The target, an EfeO-type cupredoxin-like domain-containing protein from Alteromonadales: MSRNRLALALCLACAPAIALETRSIVLKNHLFSPQSIVVPARQKIRLVIENQDPAAEEFDSFDLNREKVLFPGRKSVIYIGPLEPGEYSFFGEFSPNTARGVVIAREELHAP

The starting binder, a nanobody of 126 residues: QVQLVESGGGLVQAGDSLRLSCAASGRPSSKSLMGWFRQALGKEREFVAVINLSGDRTYYTDSVKGRFTISRDNAKNTVYLQMNSLKPEDTAVYYCARRDKPSGLHPGSPGAYDYWGQGTQVTVSS

Predicted structure:
């Protein structure tokens, strides 16, 4: 009797880790890769950005209203959205002519 | 219809200050990004500064950092450019620009903006 209730609790504890969409971006040689990141519209997104350059950079975006220092050799997390469908530019403040990218928010068919 | 009208330009000496104003009229925007651009005779239009709706995020071209300050007064629907320590190379027509939604373009790109004023001349003599 009690073992079945514990099994239900363990199943519930596993569910939250799958809910949040995550995208990975690498900064290297003053370039973001990928430059174009497709995300589903209208939901919160977790961006993980790893700076593989030896110097600090700053992720900057007026479209996303976000700014974050990217320390050398480290991963940084930036949360964005929920976004309406569209394109949202970002750039590196210290390498603004090369470190550029875009987040593309698209409607997708979501099963209710 | 959105209209942007710049004012405050003129002829000044090197080292002087000027404050430009950009008054917006027409449809209000709760998400507007506002910028200043300039175009010197015989040159392409270049980015000067940008400010977000709340005024807490700004970005400047390198040649004006520390000398120019962009600000806005949302109650007056007006954006300002305070220009200190003016140099002859600051001589240009200054344009105000507005964008009401994300464009997917860098804010220094003229193509990122939907509305433009007619410009105000700033001339800095040495």

All structures and changes in binding described here were predicted, and none was measured. Residues are numbered sequentially along each chain, not by an antibody scheme.

The site combined aromatic and charged surfaces. The target's Phe62, in a loop, was surrounded by binder Leu33 from CDR1, Val50, Arg57 and Tyr59 from CDR2, and Pro107 from CDR3. Tyr59 and Pro107 also met the target's Phe91, on a strand, while Arg57 formed salt bridges with target Asp60 and Glu67. Other CDR3 residues engaged the target's loop residue Asp63, its strand from Glu87 to Phe91, and its Arg100. Each mutant was made from the template, meaning the best design up to that point.

The first mutant carried p.Ser103Arg in CDR3, and its predicted interaction lost strength against the template. Ser103 had only grazed the target's Asp63 and Glu87, and arginine did no more. A positive charge near acidic residues can look attractive, but no salt bridge formed. The contacts did not explain the loss.

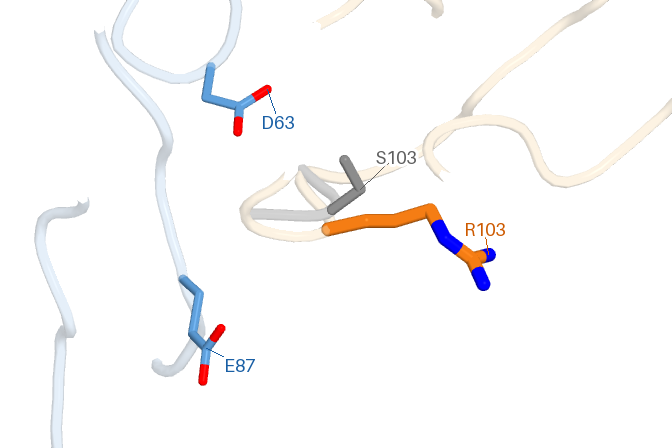
The p.Ser103Arg swap, with the old side chain in gray, the new one in orange, and target Asp63 and Glu87 in blue. Here and below, any dashes link polar atoms that lie close in one sampled model; a bond that most other predictions lack is treated as absent in the text.

Introduced into the template, the CDR3 swap p.Pro102Gly was predicted to impair binding severely. Pro102 had rested against the target's Asp63 and Tyr88, and with glycine the binder could not be placed reliably. Proline restricts the backbone whereas glycine frees it, so the swap probably cost both a packing surface and some of the loop's shape.

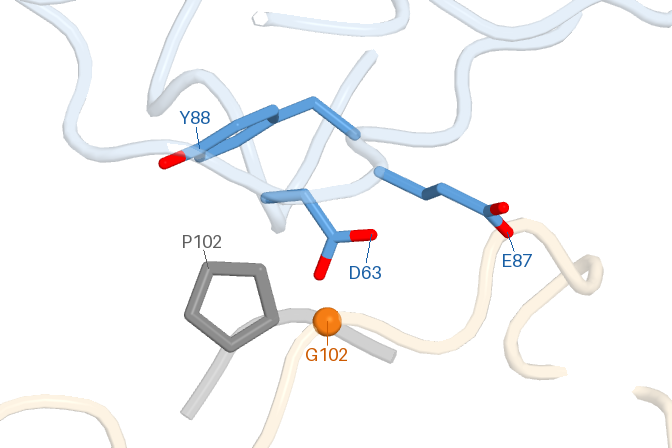
The p.Pro102Gly swap beside target Asp63, Glu87 and Tyr88.

For p.Ser103Ala together with p.Gly104Phe, the modelled interface was far worse than the template's. Binder Gly104 had used its backbone to hydrogen-bond with target Asp63 and the backbone of Glu87, while Ser103 contributed little contact. The mutant had no dependable bound arrangement. A phenyl ring may not fit where the chains approach so closely, though neither swap was tested alone.

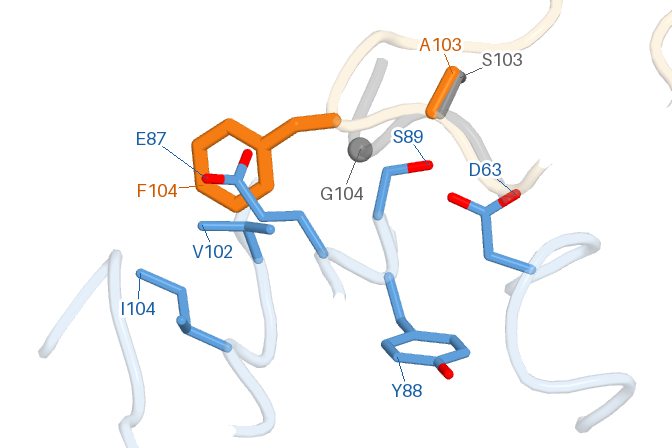
The p.Ser103Ala and p.Gly104Phe mutant laid onto the template's pose, near target Asp63, Glu87, Tyr88 and Ser89.

With p.Arg99Tyr in CDR3, the binder was predicted to hold the target about as tightly as before. The salt bridge from Arg99 to target Asp63 became a hydrogen bond from tyrosine, and binder Gly104 lost its backbone hydrogen bond to the same aspartate. This suggested that position 99 did not need a positive charge. The swap was not carried forward.

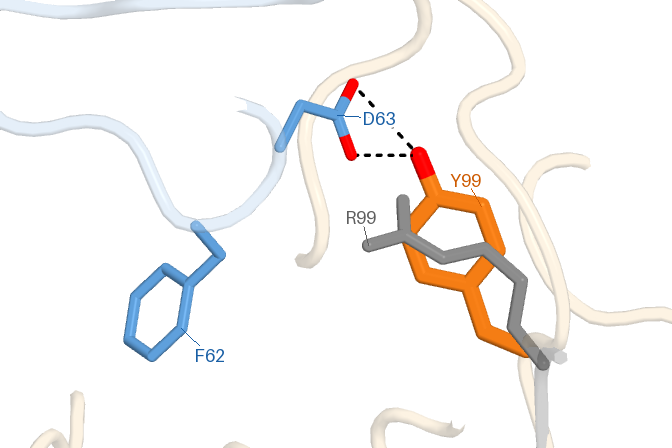
The p.Arg99Tyr swap with target Phe62 and Asp63.

In this binder, p.Arg99Lys left computed binding essentially unaltered. Lysine kept the salt bridge to target Asp63, its amino group standing in for arginine's broader guanidinium. The exact shape of the charged group seemed to matter little, and the template kept its arginine.

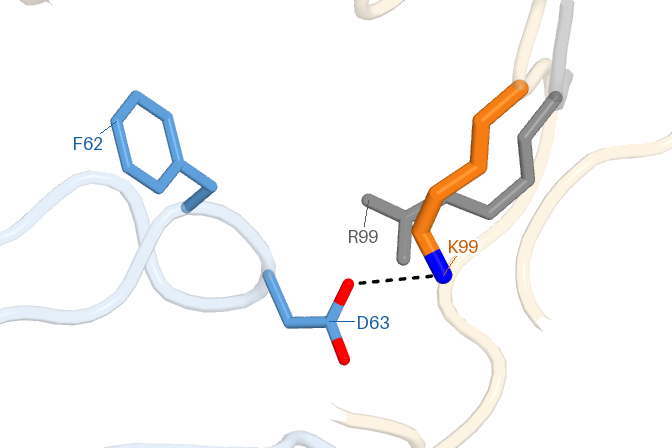
The p.Arg99Lys swap with target Phe62 and Asp63.

Relative to the template, p.Leu105Arg made a roughly equivalent binder in the prediction. This CDR3 position hydrogen-bonded to the target's Ser89 through its backbone, both before and after the swap. A main-chain bond can survive a considerable change of side chain, which probably explained the tolerance.

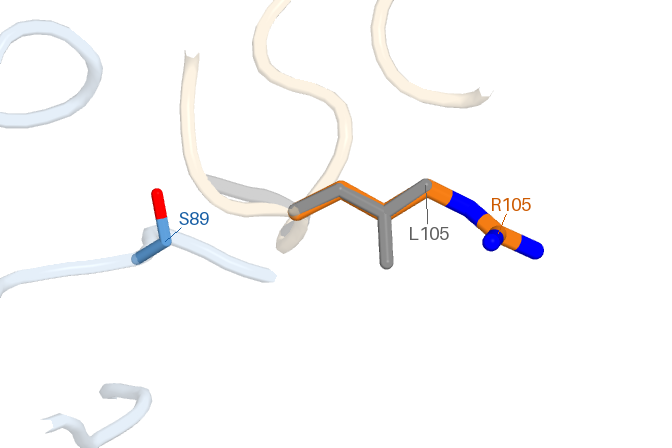
The p.Leu105Arg swap next to target Ser89.

The modelled interaction of the p.Leu105Glu mutant kept about the strength of the template's. Again the backbone bond to target Ser89 persisted. Since leucine, arginine and glutamate fared alike, the target appeared indifferent to charge at this position. Leucine stayed in the template.

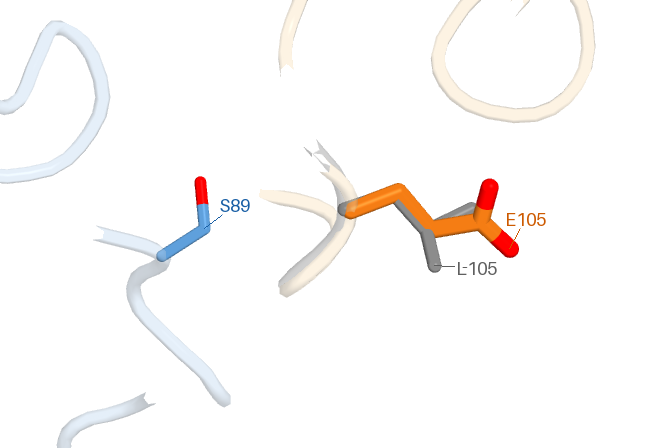
The p.Leu105Glu swap next to target Ser89.

Placed together in the template's CDR2, p.Arg57Tyr and p.Thr58Tyr greatly impaired predicted binding. Arg57 had paired with target Asp60 and Glu67 and leaned on Phe62, which Thr58 only brushed. No convincing complex emerged for the mutant. Tyrosine cannot replace those salt bridges, so losing arginine was the likelier cause, but added bulk at position 58 could also have contributed.

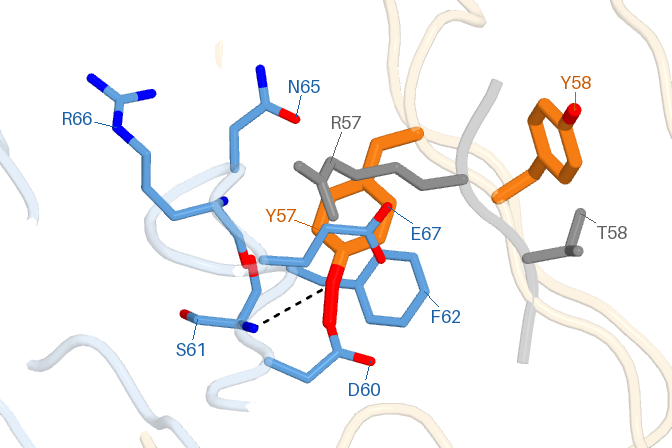
The p.Arg57Tyr and p.Thr58Tyr swaps among target residues including Asp60, Phe62, Asn65 and Glu67.

The computed interface for p.Val50Met, in CDR2, was much poorer than that of the template. Val50 had sat against the target's Phe62, and with methionine the binder's placement became uncertain. Valine is short and branched, while methionine reaches farther and may have crowded the space that the ring occupied. Both are hydrophobic, but that alone does not make them interchangeable.

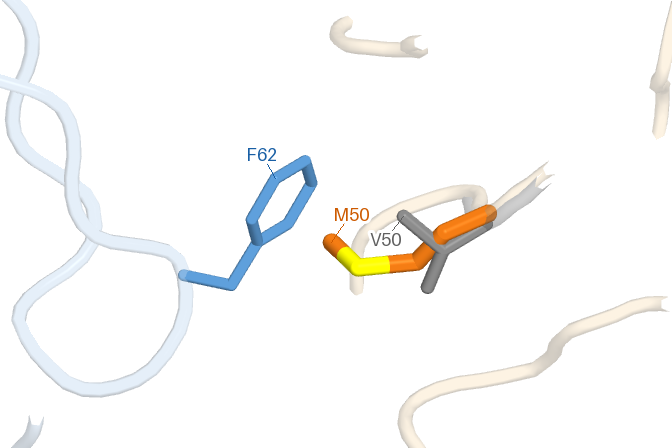
The p.Val50Met mutant laid onto the template's pose, with target Phe62.

With p.His106Asp in CDR3, the binder was expected to bind far less tightly. His106 had lain against the target's Phe91 and Arg100, and the mutant gave no trustworthy pose. Although aspartate might in principle pair with arginine, it offers no ring to pack on phenylalanine and is costly to strip of water. This patch seemed to need a flat surface more than an opposite charge.

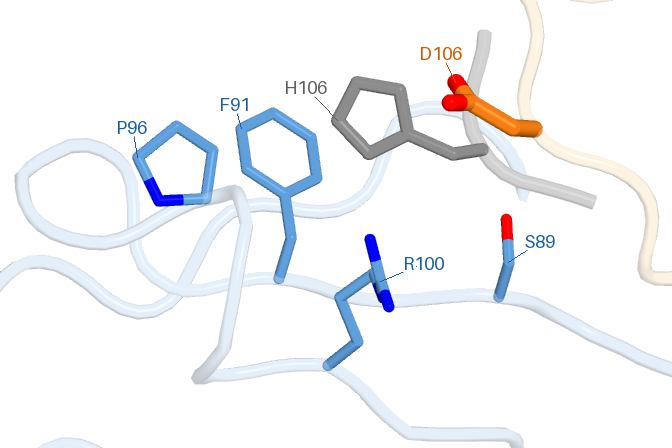
The p.His106Asp swap with target Ser89, Phe91, Pro96 and Arg100.

In combination, p.Val50Trp and p.Ser103Glu sharply reduced predicted binding. The binder could no longer be positioned with confidence. Tryptophan put a large ring where Val50 had met target Phe62, and glutamate brought negative charge to where Ser103 had skimmed target Asp63 and Glu87. Crowding would agree with the methionine result, but repulsion was also plausible, and the two could not be separated.

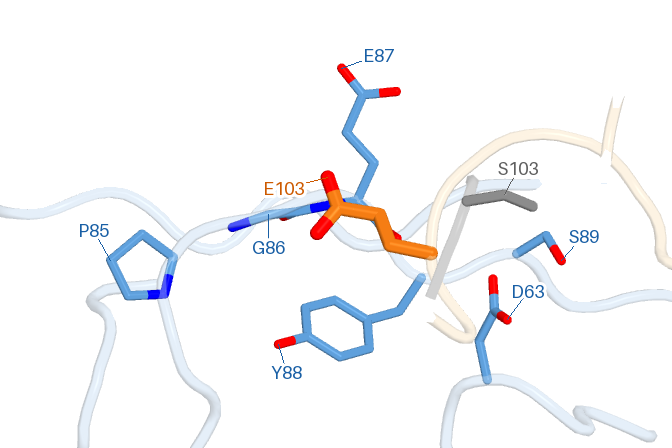
The p.Ser103Glu swap, with the mutant laid onto the template's pose, near target Asp63 and the stretch from Pro85 to Ser89.

Relative to the template, still the starting design, p.Leu33Val with p.Tyr59Phe made a better predicted binder. In CDR1, the smaller Val33 kept leucine's contact with target Phe62. In CDR2, Phe59 retained tyrosine's packing against target Phe62 and Phe91 and also reached Glu93 and Pro96. Elsewhere, binder Asn52 gained a hydrogen bond to target Asn65, and the backbone of binder Ser103 gained one to target Asp63.

Trimming one side chain and removing a hydroxyl from the other may have let the surfaces settle closer together, although neither swap could be credited alone. Both were carried forward in the new template.

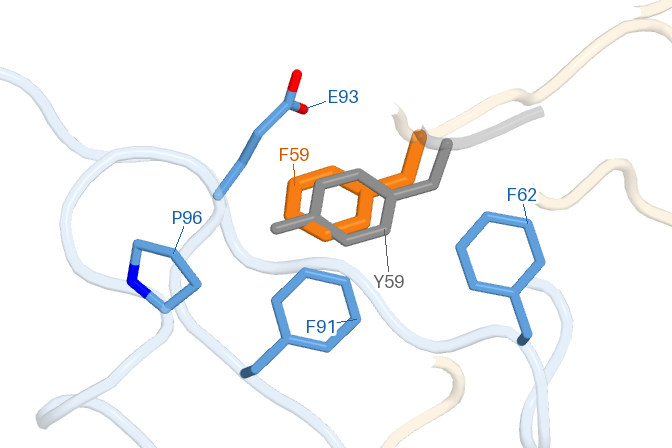
The p.Tyr59Phe swap with target Phe62, Phe91, Glu93 and Pro96.

The modelled interaction of the p.Gly104Asp mutant lost a great deal of strength against this template. Glycine's backbone bonds to target Asp63 and Glu87 disappeared, and the aspartate pressed against target Val102 and Glu87, bringing like charges together. Binder Ser103 now bonded to the backbone of target Glu87 and Ser89, while binder Val33 and Pro107 lost contact with target Phe62. The loop had apparently shifted to accommodate the side chain, disturbing packing elsewhere. Along with the earlier mutant containing Phe104, this suggested that there was little room here for more than glycine.

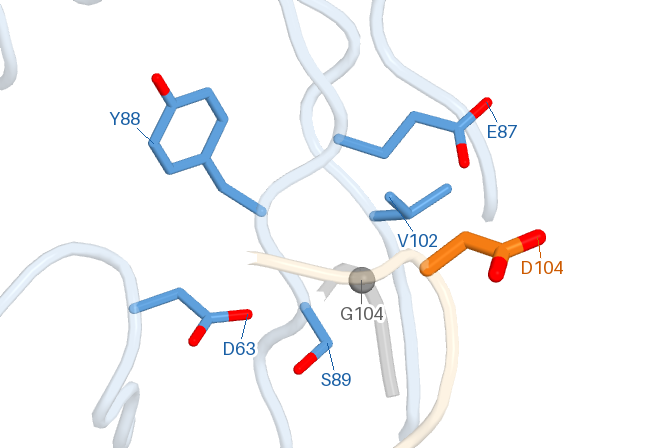
The p.Gly104Asp swap with target Asp63, Glu87, Tyr88, Ser89 and Val102.

Swapped into the template, p.Arg99Phe boosted predicted binding. The salt bridge to target Asp63 was gone, and phenylalanine scarcely reached that residue, so the contacts did not account for the gain. One possibility was that the bridge had repaid little of the cost of drawing its charges out of water. That would fit the neutral results for lysine and tyrosine, although those came from the earlier template. Phe99 was carried forward.

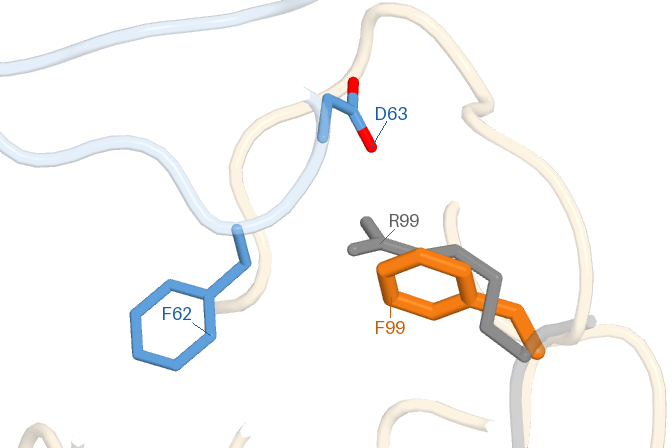
The p.Arg99Phe swap with target Phe62 and Asp63.

The computed interface for p.Met34Asp, in CDR1, was about equal to the template's. Neither residue made a lasting contact with the target, and although binder Arg57 picked up packing against target Phe62, no benefit followed. This position usually points into a nanobody's core, so unchanged predicted binding should not be taken to mean that a charge there is harmless to folding. Methionine was retained.

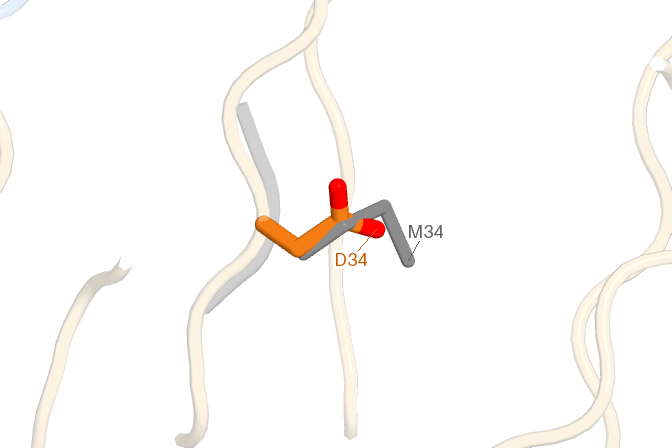
The p.Met34Asp swap, with no target residue near enough to be drawn.

With p.Pro102Arg and p.His106Trp, the modelled binder appeared to bind much less tightly. Arg102 kept proline's contact with target Tyr88, added Glu84, and made backbone hydrogen bonds to Asp63 and Glu87. Trp106 touched target Pro96 as well as Phe91 and Arg100, and binder Phe99 came to rest on target Asp63. However, binder Ser103 and Gly104 both lost their backbone bonds to that aspartate.

New contacts were therefore no guarantee of a better design. Losing proline may have rearranged the loop, consistent with the glycine mutant at position 102, but tryptophan's share remained unknown.

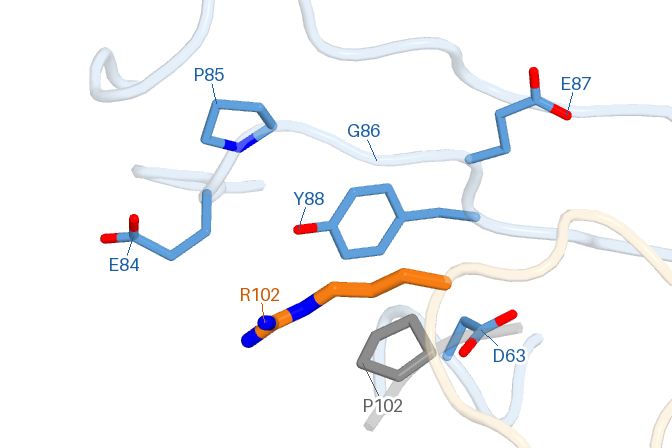
The p.Pro102Arg swap with target Asp63 and the stretch from Glu84 to Tyr88.

In this binder, p.Leu105Phe strongly reduced computed binding. Leu105 had supplied a backbone bond to target Ser89, and the mutant yielded no reliable complex to inspect. Arginine and glutamate had been tolerated in the starting design, but both can bend away from an obstacle. A rigid ring may have been harder to accommodate, or the newer template less forgiving.

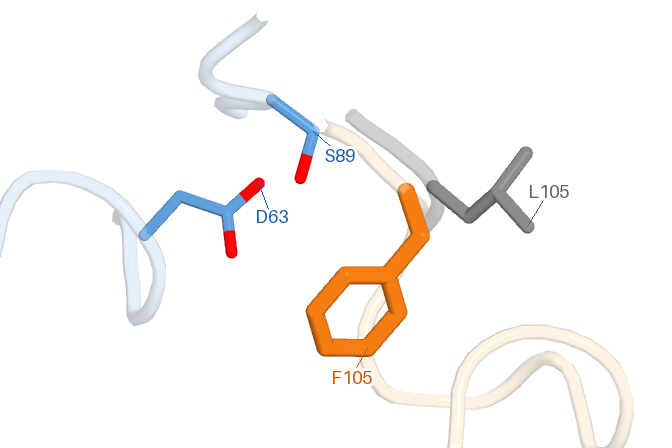
The p.Leu105Phe mutant laid onto the template's pose, with target Asp63 and Ser89.

Relative to the template, p.His106Phe made the nanobody a better binder in the prediction. Phenylalanine preserved histidine's contacts with target Phe91 and Arg100 and added Pro96. A nonpolar ring can pack well against aromatic rings, proline and the flat face of arginine, which probably explained why it suited a patch where aspartate had fared badly. Tryptophan had reached the same residues, but was never tested alone. Phe106 was kept.

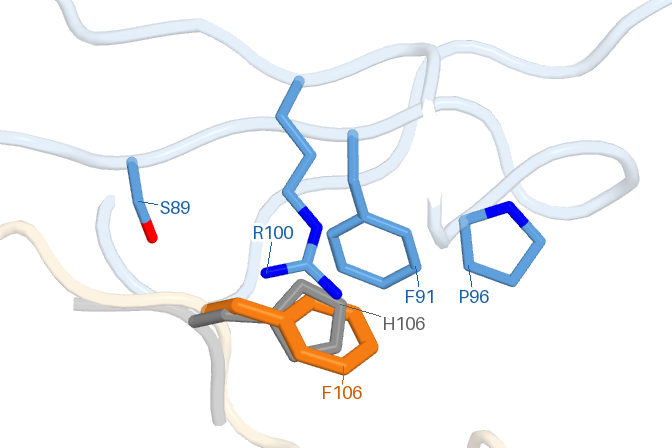
The p.His106Phe swap with target Ser89, Phe91, Pro96 and Arg100.

The best design overall combined p.Leu33Val, p.Tyr59Phe, p.Arg99Phe and p.His106Phe. It was predicted to bind far better than the starting nanobody, with a confidently modelled interface.

Its sequence was: QVQLVESGGGLVQAGDSLRLSCAASGRPSSKSVMGWFRQALGKEREFVAVINLSGDRTFYTDSVKGRFTISRDNAKNTVYLQMNSLKPEDTAVYYCARFDKPSGLFPGSPGAYDYWGQGTQVTVSS

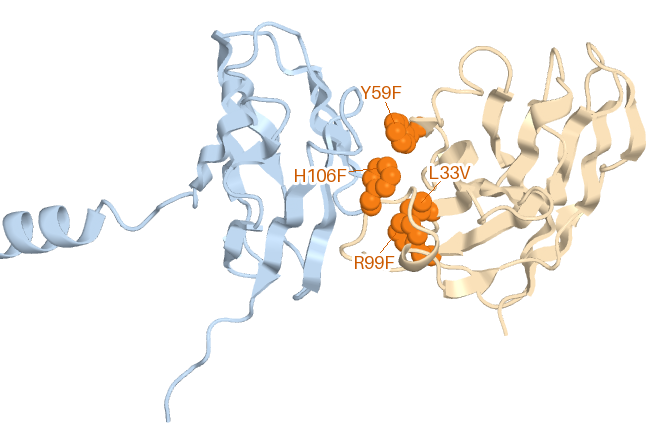
The whole final complex, with the target in pale blue, the binder in pale orange, and side chains that differ from the start as orange spheres.

Against this target, the predictions favored a close hydrophobic fit around its Phe62 and Phe91. On the binder, that meant compact side chains at Val33, Val50 and Pro107, with phenylalanines at 59 and 106 that also reached target Pro96. Beside this patch, they favored keeping binder Arg57 opposite target Asp60 and Glu67, with binder Asn52 bonding to target Asn65. In CDR3, they favored Pro102, Ser103 and Gly104, in a stretch whose backbone, through position 105, bonded to target Asp63, Glu87 and Ser89. Binder position 99 did best with phenylalanine and needed no salt bridge.

The predictions argued against larger side chains at binder position 50, arginine at 103, aspartate at 104 or 106, and phenylalanine at 105. Every mutant that gave up Arg57, Pro102 or Gly104, alone or alongside another swap, was predicted to bind far worse.